The starting design was a 119-residue nanobody that lay against an HTH arsR-type domain-containing protein from Propionibacteriales, using its framework as well as CDR2 and CDR3. All structures and binding effects described here are computed predictions, not experimental findings.

Target: MPRIIRPDPVPPMSVTIATRVFASEVLVGLIRYYGQNPGSQTEAAAALDLTTQLVSSNTRLLIDAGVVVEQEKGSGRRGGKYAVDKQRVRELADALLRYSLGE

Starting nanobody: QVQLVESGGGLVQAGGSLRLSCAASGIVSSINGMGWYRQAPGKERELVAGIFSRTDNTYYADSVKGRFTISRDNAKNTVYLQMNSLKPEDTAVYYCAAETPGPPIYNYWGQGTQVTVSS

Backbone model:
């Protein structure tokens, strides 16, 4: 079967994003936390014994990747309620695995 | 299969703006995301911005956040990259890409459009 596939000089977007989303225990821990406990960044920082600065920067990375979504806007205390788009997490993890294995 | 046609590149002075367009045709229902990469001479092609079909999530490289905006027009199967506050470091060939989920996961590529930012 002929395939019209150009040589791939770089990984697909989802793979590149996955390498950033899953890059550290803090990032993976925040994904797990918000997935189980939708809530504020302040609550996440307290629950995980992390600084609010570290939670804020890593939550922004996860929001930018579409992994974490803000369900409710709040005032003060680092915004509203943050939750995980679990399908997005599965899409990124699957992309990383398939690409790594040449599947 | 998917065909991608870019337009909108050119020469611009630093601080200026350009808008790139990429029209997709063919089997567009298989596309799960579209985006822009760039490659400067002697450097690797890098992801600049992406937009995903299911979530409308937009993603940006740190070097372009706040300056570049990706958007799409679903009626025309077209994505746009609005590039503001351009810097000489943004000079590159810009490539449109369309990601399909596979197997295998893959990018279709456009031919590229040159963007040159003079100081």
């Amino acid at each position: 079967m002929p395939r019209i596939i150009r040589p791939d000089p770089v990984p697909p977007m989802s793979v590149t994003i996955a390498t950033r989303v899953f890059a550290s225990e803090v990032l993976v821990g925040l994904i797990r936390y918000y997935g189980q406990n939708p809530g504020s960044q302040t609550e996440a920082a307290a629950a995980l014994d992390l600084t609010t600065q570290l939670v804020s920067s890593n939550t922004r990375l996860l929001i930018d990747a579409g992994v974490v979504v803000e369900q409710e806007k709040g005032s003060g205390r680092r915004g509203g309620k943050y939750a995980v788009d679990k399908q997005r997490v599965r899409e990124l993890a699957d992309a990383l695995l398939r690409y790594s294995l040449g599947e | 299969q998917v065909q991608l046609v870019e337009s909108g590149g050119g020469l611009v002075q630093a601080g200026g703006s350009l808008r790139l367009s990429c029209a997709a045709s063919g089997i567009v229902s298989s596309i799960n995301g579209m985006g822009w990469y760039r490659q400067a001479p002697g450097k690797e092609r890098e992801l600049v911005a992406g937009i995903f079909s299911r979530t409308d999530n937009t993603y940006y490289a740190d070097s372009v956040k706040g300056r570049f905006t990706i958007s799409r027009d679903n009626a025309k199967n077209t994505v746009y990259l609005q590039m503001n506050s351009l810097k000489p470091e943004d000079t590159a060939v810009y490539y449109c890409a369309a990601e399909t989920p596979g197997p295998p996961i893959y990018n279709y590529w456009g031919q590229g459009t040159q963007v040159t930012v003079s100081s």

Residues are numbered sequentially along each chain, not by an antibody scheme. The binder's framework residues Y37, R45, L47 and W109 gathered around target V10, M13 and T16, while binder K65 paired with target D64. In CDR2, F52 rested against target M13, I17 and R88, Y59 met target I17 and R20, and R54 formed salt bridges with target D85 and E91. In CDR3, E99 hydrogen-bonded to target M13 and S14, and I105 sat among target P12, A95 and Y99.

The prediction for M34I, F52Y and N57I together was stronger binding, and this variant became the baseline. Y52 kept an aromatic ring against target M13 and R88, gave up I17, and added hydrogen bonds to S14 and R88, which phenylalanine's side chain cannot make. Position 57 moved from target G66 to R88, whose long hydrocarbon stem suits an isoleucine. Position 34 stayed marginal. The improved fit around R88 plausibly outweighed the loss of binder R54's salt bridge to target D85, though no single change can take the credit.

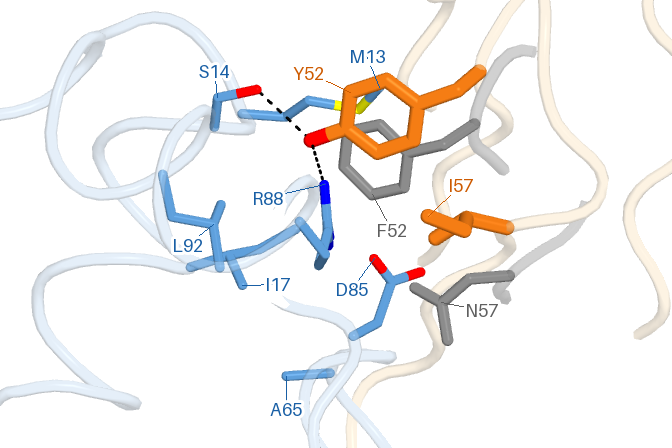
F52Y and N57I near target M13, S14 and R88, with old side chains in gray, new ones in orange and target residues in blue. Dashes in these pictures mark polar contacts in a single prediction; the description keeps to bonds found in a majority of the models.

For G35I, I51Y and I57Y, the computed verdict was strongly unfavorable. The nanobody could not be placed reliably, leaving no new contacts to inspect. Binder G35 and I51 had only grazed target M13, while I57 had leaned on target R88. Every change added bulk, so crowding at the interface or within the nanobody is a reasonable suspicion.

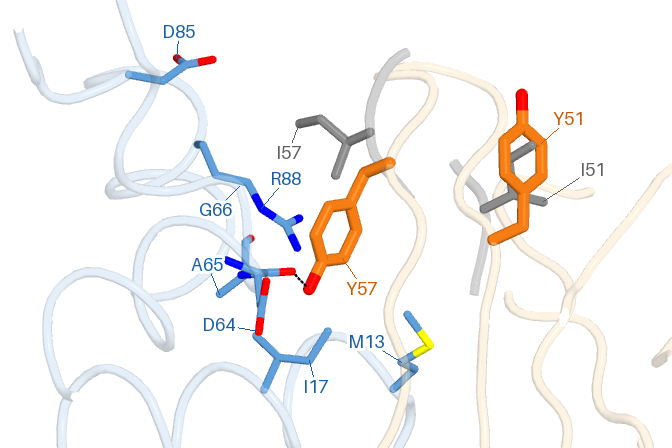
I57Y and I51Y with target M13, I17, G66 and R88.

Where I34V, Y52P and I105V were made, predicted affinity fell sharply. Proline at 52 hardly reached target M13 and R88 and lost the hydrogen bonds to S14 and R88, and binder I57 also slipped off that arginine. The shorter V105 kept target P12, R98 and E103 but let go of A95 and Y99. With position 34 still peripheral, thinner packing in both CDR2 and CDR3 is the likely explanation.

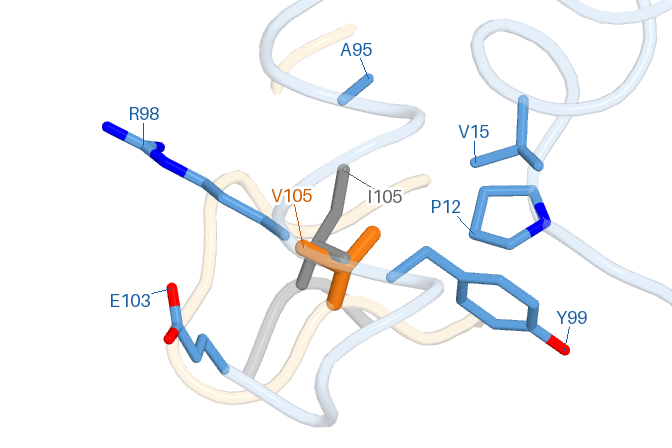
I105V among target P12, A95, R98, Y99 and E103.

Modeled together, N32Y, Y59K and I105W appeared to impair binding severely, and no dependable pose emerged. Lysine removed the ring that had covered target I17 and may have put a positive charge near target R20. Tryptophan may have been too large for the space between target P12 and the helix carrying A95 and Y99. Binder N32 had only brushed target S14, and its part is unclear.

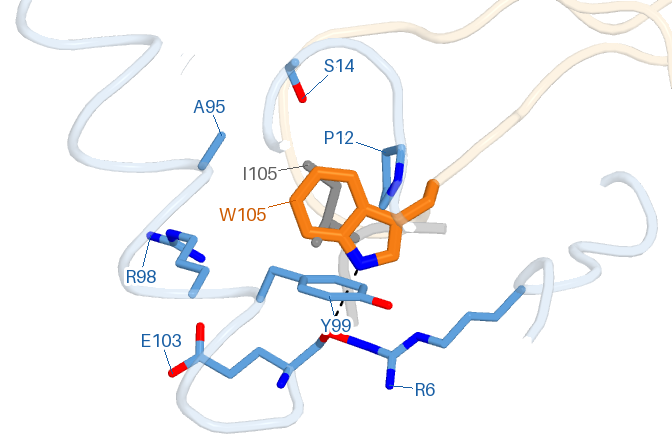
I105W with target P12, A95, R98 and Y99.

The Y52G, E99D and P101L variant was compared with the baseline, and its predicted binding was far worse. It had no trustworthy placement, so only the old contacts offer clues. Glycine stripped away the ring and hydroxyl at 52. Binder E99 had reached the backbone of target M13 and S14 as well as the S14 side chain, and aspartate, one carbon shorter, may have fallen short. Binder P101 had bonded to target R98 through its backbone, which leucine could in principle also do.

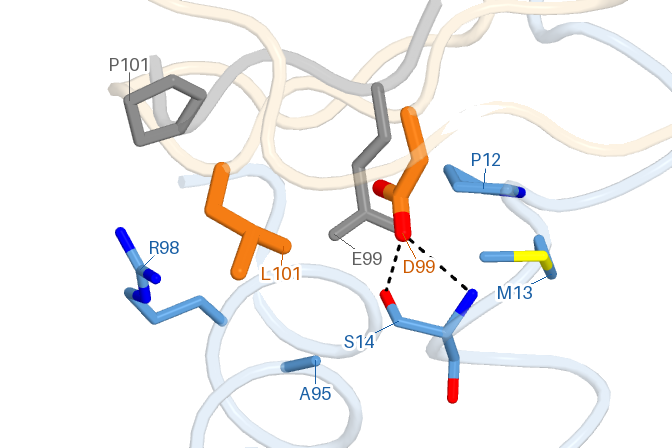
E99D and P101L beside target P12, M13, S14 and R98.

The T58Q, Y59F and Y106A variant was predicted to bind about as well as the baseline, which stayed in place. F59 lost the hydrogen bond to target R20 but still covered I17, suggesting that the ring mattered more than the hydroxyl. Positions 58 and 106 remained at the fringe. Binder R54 also picked up a salt bridge to target E91, which could have masked a small cost.

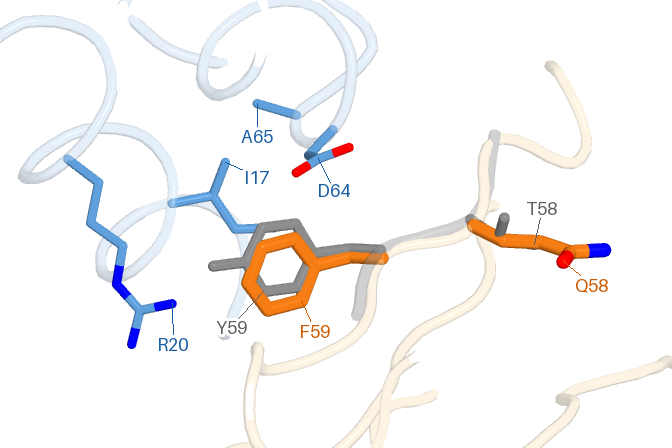
Y59F and T58Q near target I17, R20, D64 and A65.

The expectation for G102E, P104K and Y106R was tighter binding, and all three were carried into a new baseline. The binder's glycine at 102 had scarcely met target R98, whereas glutamate formed a salt bridge with it. K104 kept the proline's contact with target E103 and added packing and a backbone hydrogen bond at the target's own G102. R106 stayed peripheral, so the gain probably came from the new polar pairings near the target's C-terminus.

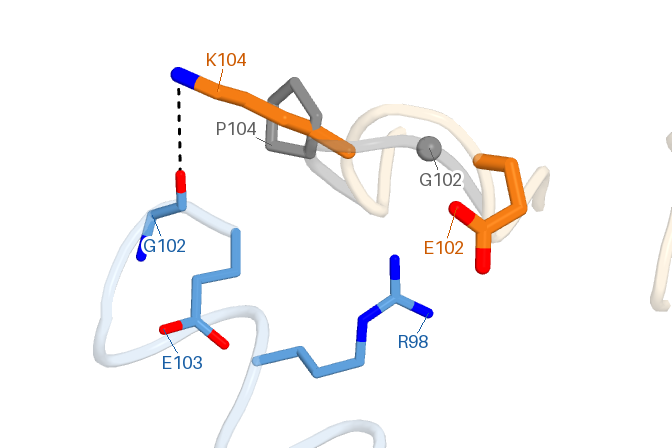
P104K and G102E with target R98, G102 and E103.

For V28I, G33A and T55S, the modeled verdict was neutral, and the changes were not kept. Positions 28 and 55 had no lasting contact with the target before or after, and alanine at 33 only skimmed target M13, as glycine had. Binder L47 lost its contact with target I17 at no evident cost.

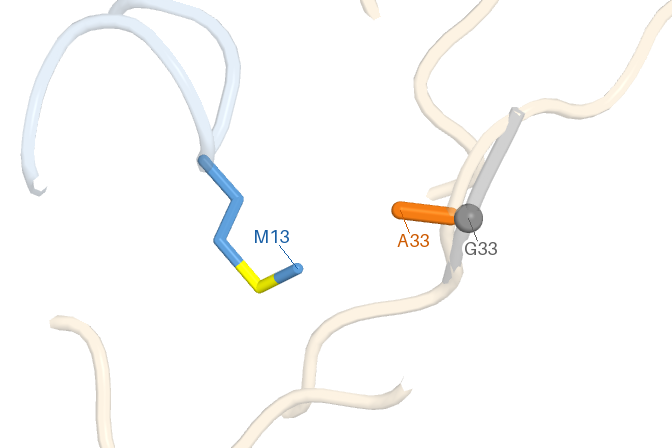
G33A beside target M13.

With R54S, T100V and P101I in place, predicted affinity was roughly preserved, and the baseline stood. Binder R54 no longer held the target steadily by this stage, and neither did its replacement or either residue at 100. I101 exchanged a backbone hydrogen bond to target R98 for packing against the same residue, apparently an even trade.

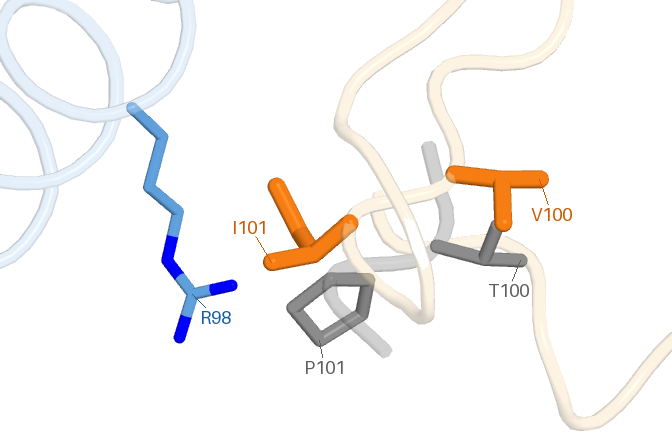
P101I and T100V near target R98.

When G33Q, E99L and K104R were modeled, they appeared to damage binding badly, leaving the nanobody's position uncertain. Leucine has no side-chain oxygens to accept the hydrogen bonds that E99 took from target M13 and S14, making it a natural suspect. However, glutamine at 33 added bulk near target M13, and arginine at 104 may have disturbed the hold on target G102 and E103.

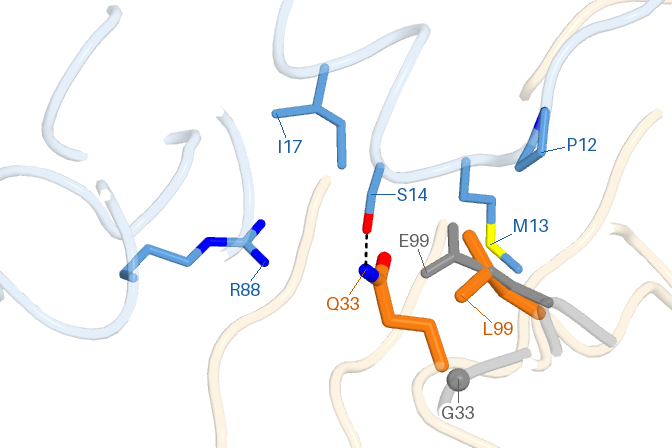
E99L and G33Q with target P12, M13 and S14.

Set against the baseline, the Y52F, T58I and E102P variant was predicted to bind worse. F52 regained target I17 but gave up the hydrogen bonds to S14 and R88. P102 still touched target R98 but had no charge to pair with it, and binder P101 lost its backbone bond to that arginine too. Position 58 stayed marginal. Packing seemed a poor substitute for these polar contacts, although the effects at 52 and 102 cannot be separated.

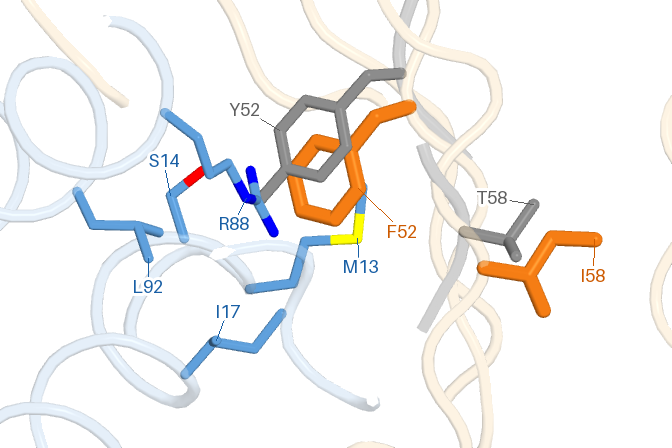
Y52F and T58I with target M13, S14, I17 and R88.

The R54Y, Y59W and I105L variant was much like the baseline in computed binding and was not adopted. W59 covered target I17 and A65 without bonding to R20, another hint that an aromatic ring was the main requirement. L105 lost target Y99 but retained P12, A95, R98 and the backbone bond to E103. Position 54 still made no regular contact.

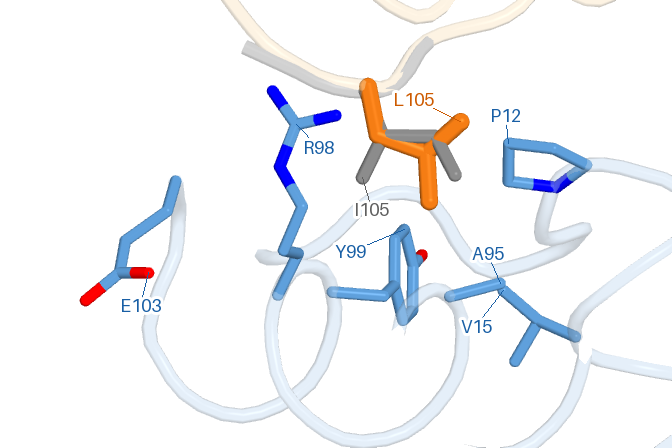
I105L among target P12, A95, R98, Y99 and E103.

The forecast for T58R, P101W and I105F was essentially unchanged binding, so the baseline remained. W101 added packing against target D94, A95 and R98, and F105 extended to target V15. In exchange, position 105 lost its backbone bond to target E103, and binder K104 stopped packing against target G102 and E103. R58 stayed at the edge, near target D64. Gains along the helix may have been canceled by losses at the tail.

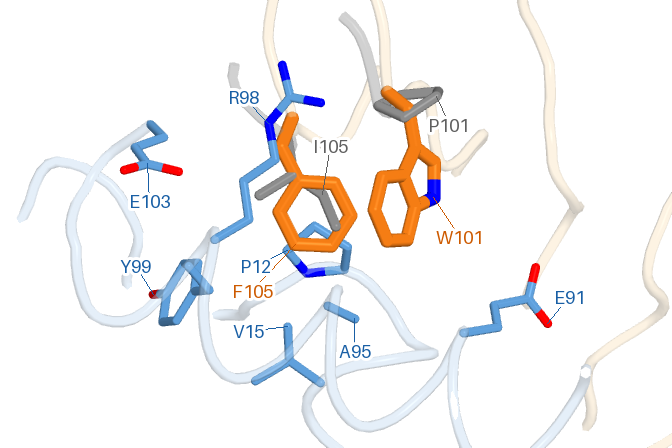
I105F and P101W with target P12, V15, A95, R98 and E103.

Looking at G50M, Y59I and N107Y, the predicted verdict was heavily unfavorable, with no credible bound arrangement. Binder N107 had hydrogen-bonded to the backbone of target V10 and P11, a close fit that suits a small amide and may exclude tyrosine. Methionine added a long side chain near target M13, and isoleucine removed the ring over target I17 and A65. Any of these could have contributed.

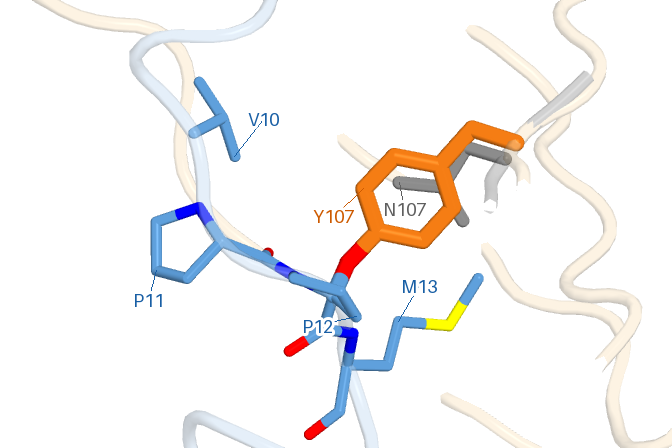
N107Y beside target V10, P11, P12 and M13.

Where Y52F, Y59M and P101T were introduced, modeled affinity dropped steeply. F52 again lacked the hydrogen bonds to target S14 and R88, while M59 kept target I17 but lost A65 and R20. T101 preserved the backbone bond to target R98. The framework loosened too, as binder Y37 lost its bond to target M13 and binder L47 left target T16 and I17. A restored salt bridge from binder R54 to target D85 evidently could not compensate.

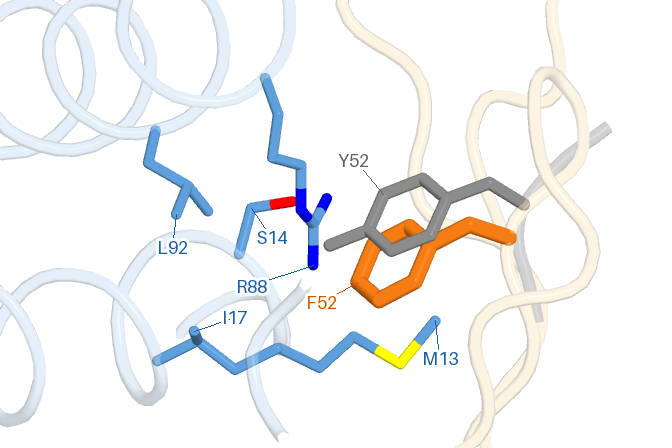
Y52F among target M13, S14, I17, R88 and L92.

In the model, I57V, T58D and P101R appeared to weaken binding. The smaller V57 left target R88 for G66, and D58 put a negative charge in the vicinity of target D64, though the two hardly met. R101 kept its backbone bond to target R98 and gained a salt bridge to D94, a hydrogen bond to the E91 backbone and packing on A95. Given those gains, the contacts explain the result only partly.

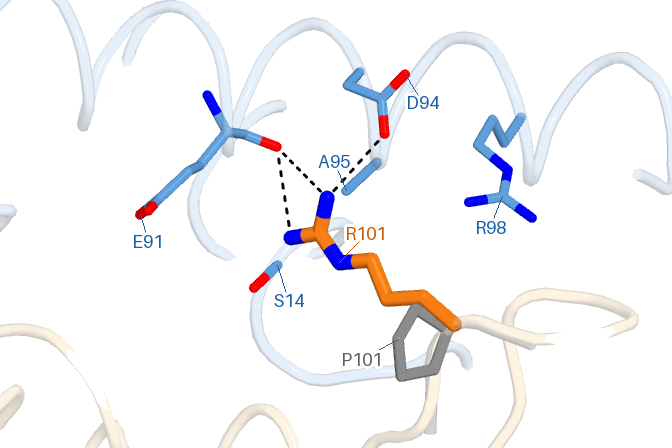
P101R with target E91, D94, A95 and R98.

The R54S, Y59P and E99P variant was predicted to be a far weaker binder than the baseline, and its pose could not be settled. R54S had already appeared in a neutral variant, which points toward the prolines. They removed the ring facing target I17 and A65 and the carboxylate holding target M13 and S14. Proline also restricts the backbone and may have distorted the nanobody's strands.

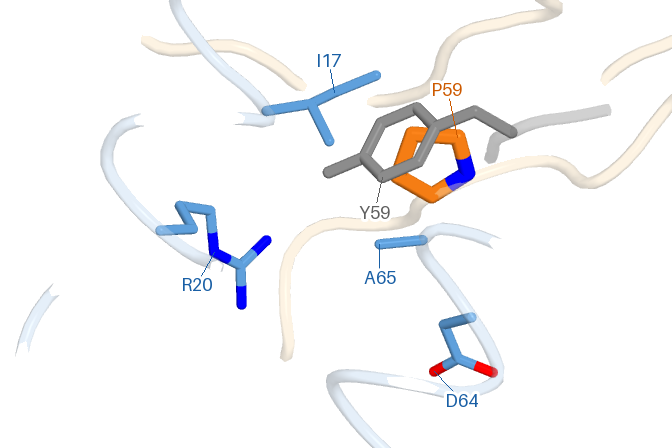
Y59P near target I17, R20, D64 and A65.

The best design overall carried M34I, F52Y, N57I, G102E, P104K and Y106R. It was predicted to bind far better than the starting nanobody, with a confidently modeled interface.

Final nanobody: QVQLVESGGGLVQAGGSLRLSCAASGIVSSINGIGWYRQAPGKERELVAGIYSRTDITYYADSVKGRFTISRDNAKNTVYLQMNSLKPEDTAVYYCAAETPEPKIRNYWGQGTQVTVSS

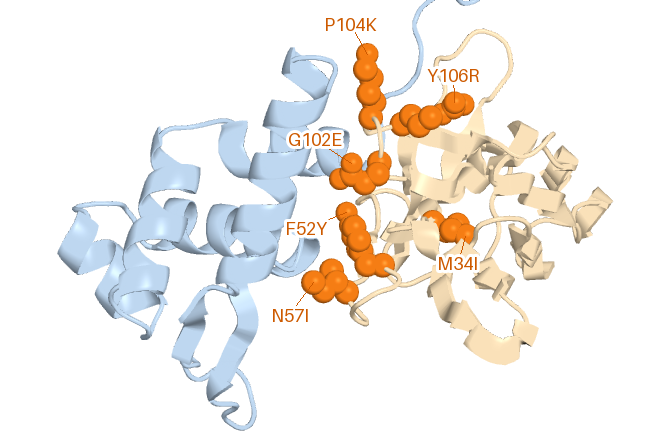
The whole final complex, with the target in pale blue, the binder in pale orange and side chains that differ from the start as orange spheres.

The predictions favor a binder that wraps the target's V10 to S14 stretch in both packing and hydrogen bonds. Binder Y37, R45, L47 and W109 supply the framework surface, while glutamate at 99 and asparagine at 107 bond to the target backbone. In CDR2, they favor tyrosine at 52 to link target S14 and R88, isoleucine at 57 against that same arginine, and an aromatic ring at 59 over target I17. In CDR3, they favor an acid at 102 facing target R98, lysine at 104 along the target's tail, and a hydrophobic residue such as isoleucine, leucine or phenylalanine at 105.

Binder positions 54, 58, 101 and 106 each accepted several side chains, and extra contacts at 101 did not bring better predicted binding. Because the changes came in groups, the warnings are inferences: avoid removing the hydroxyl or ring at 52, replacing E99, putting a non-aromatic residue at 59, or loading large side chains onto binder glycines 33, 35 and 50 beside target M13.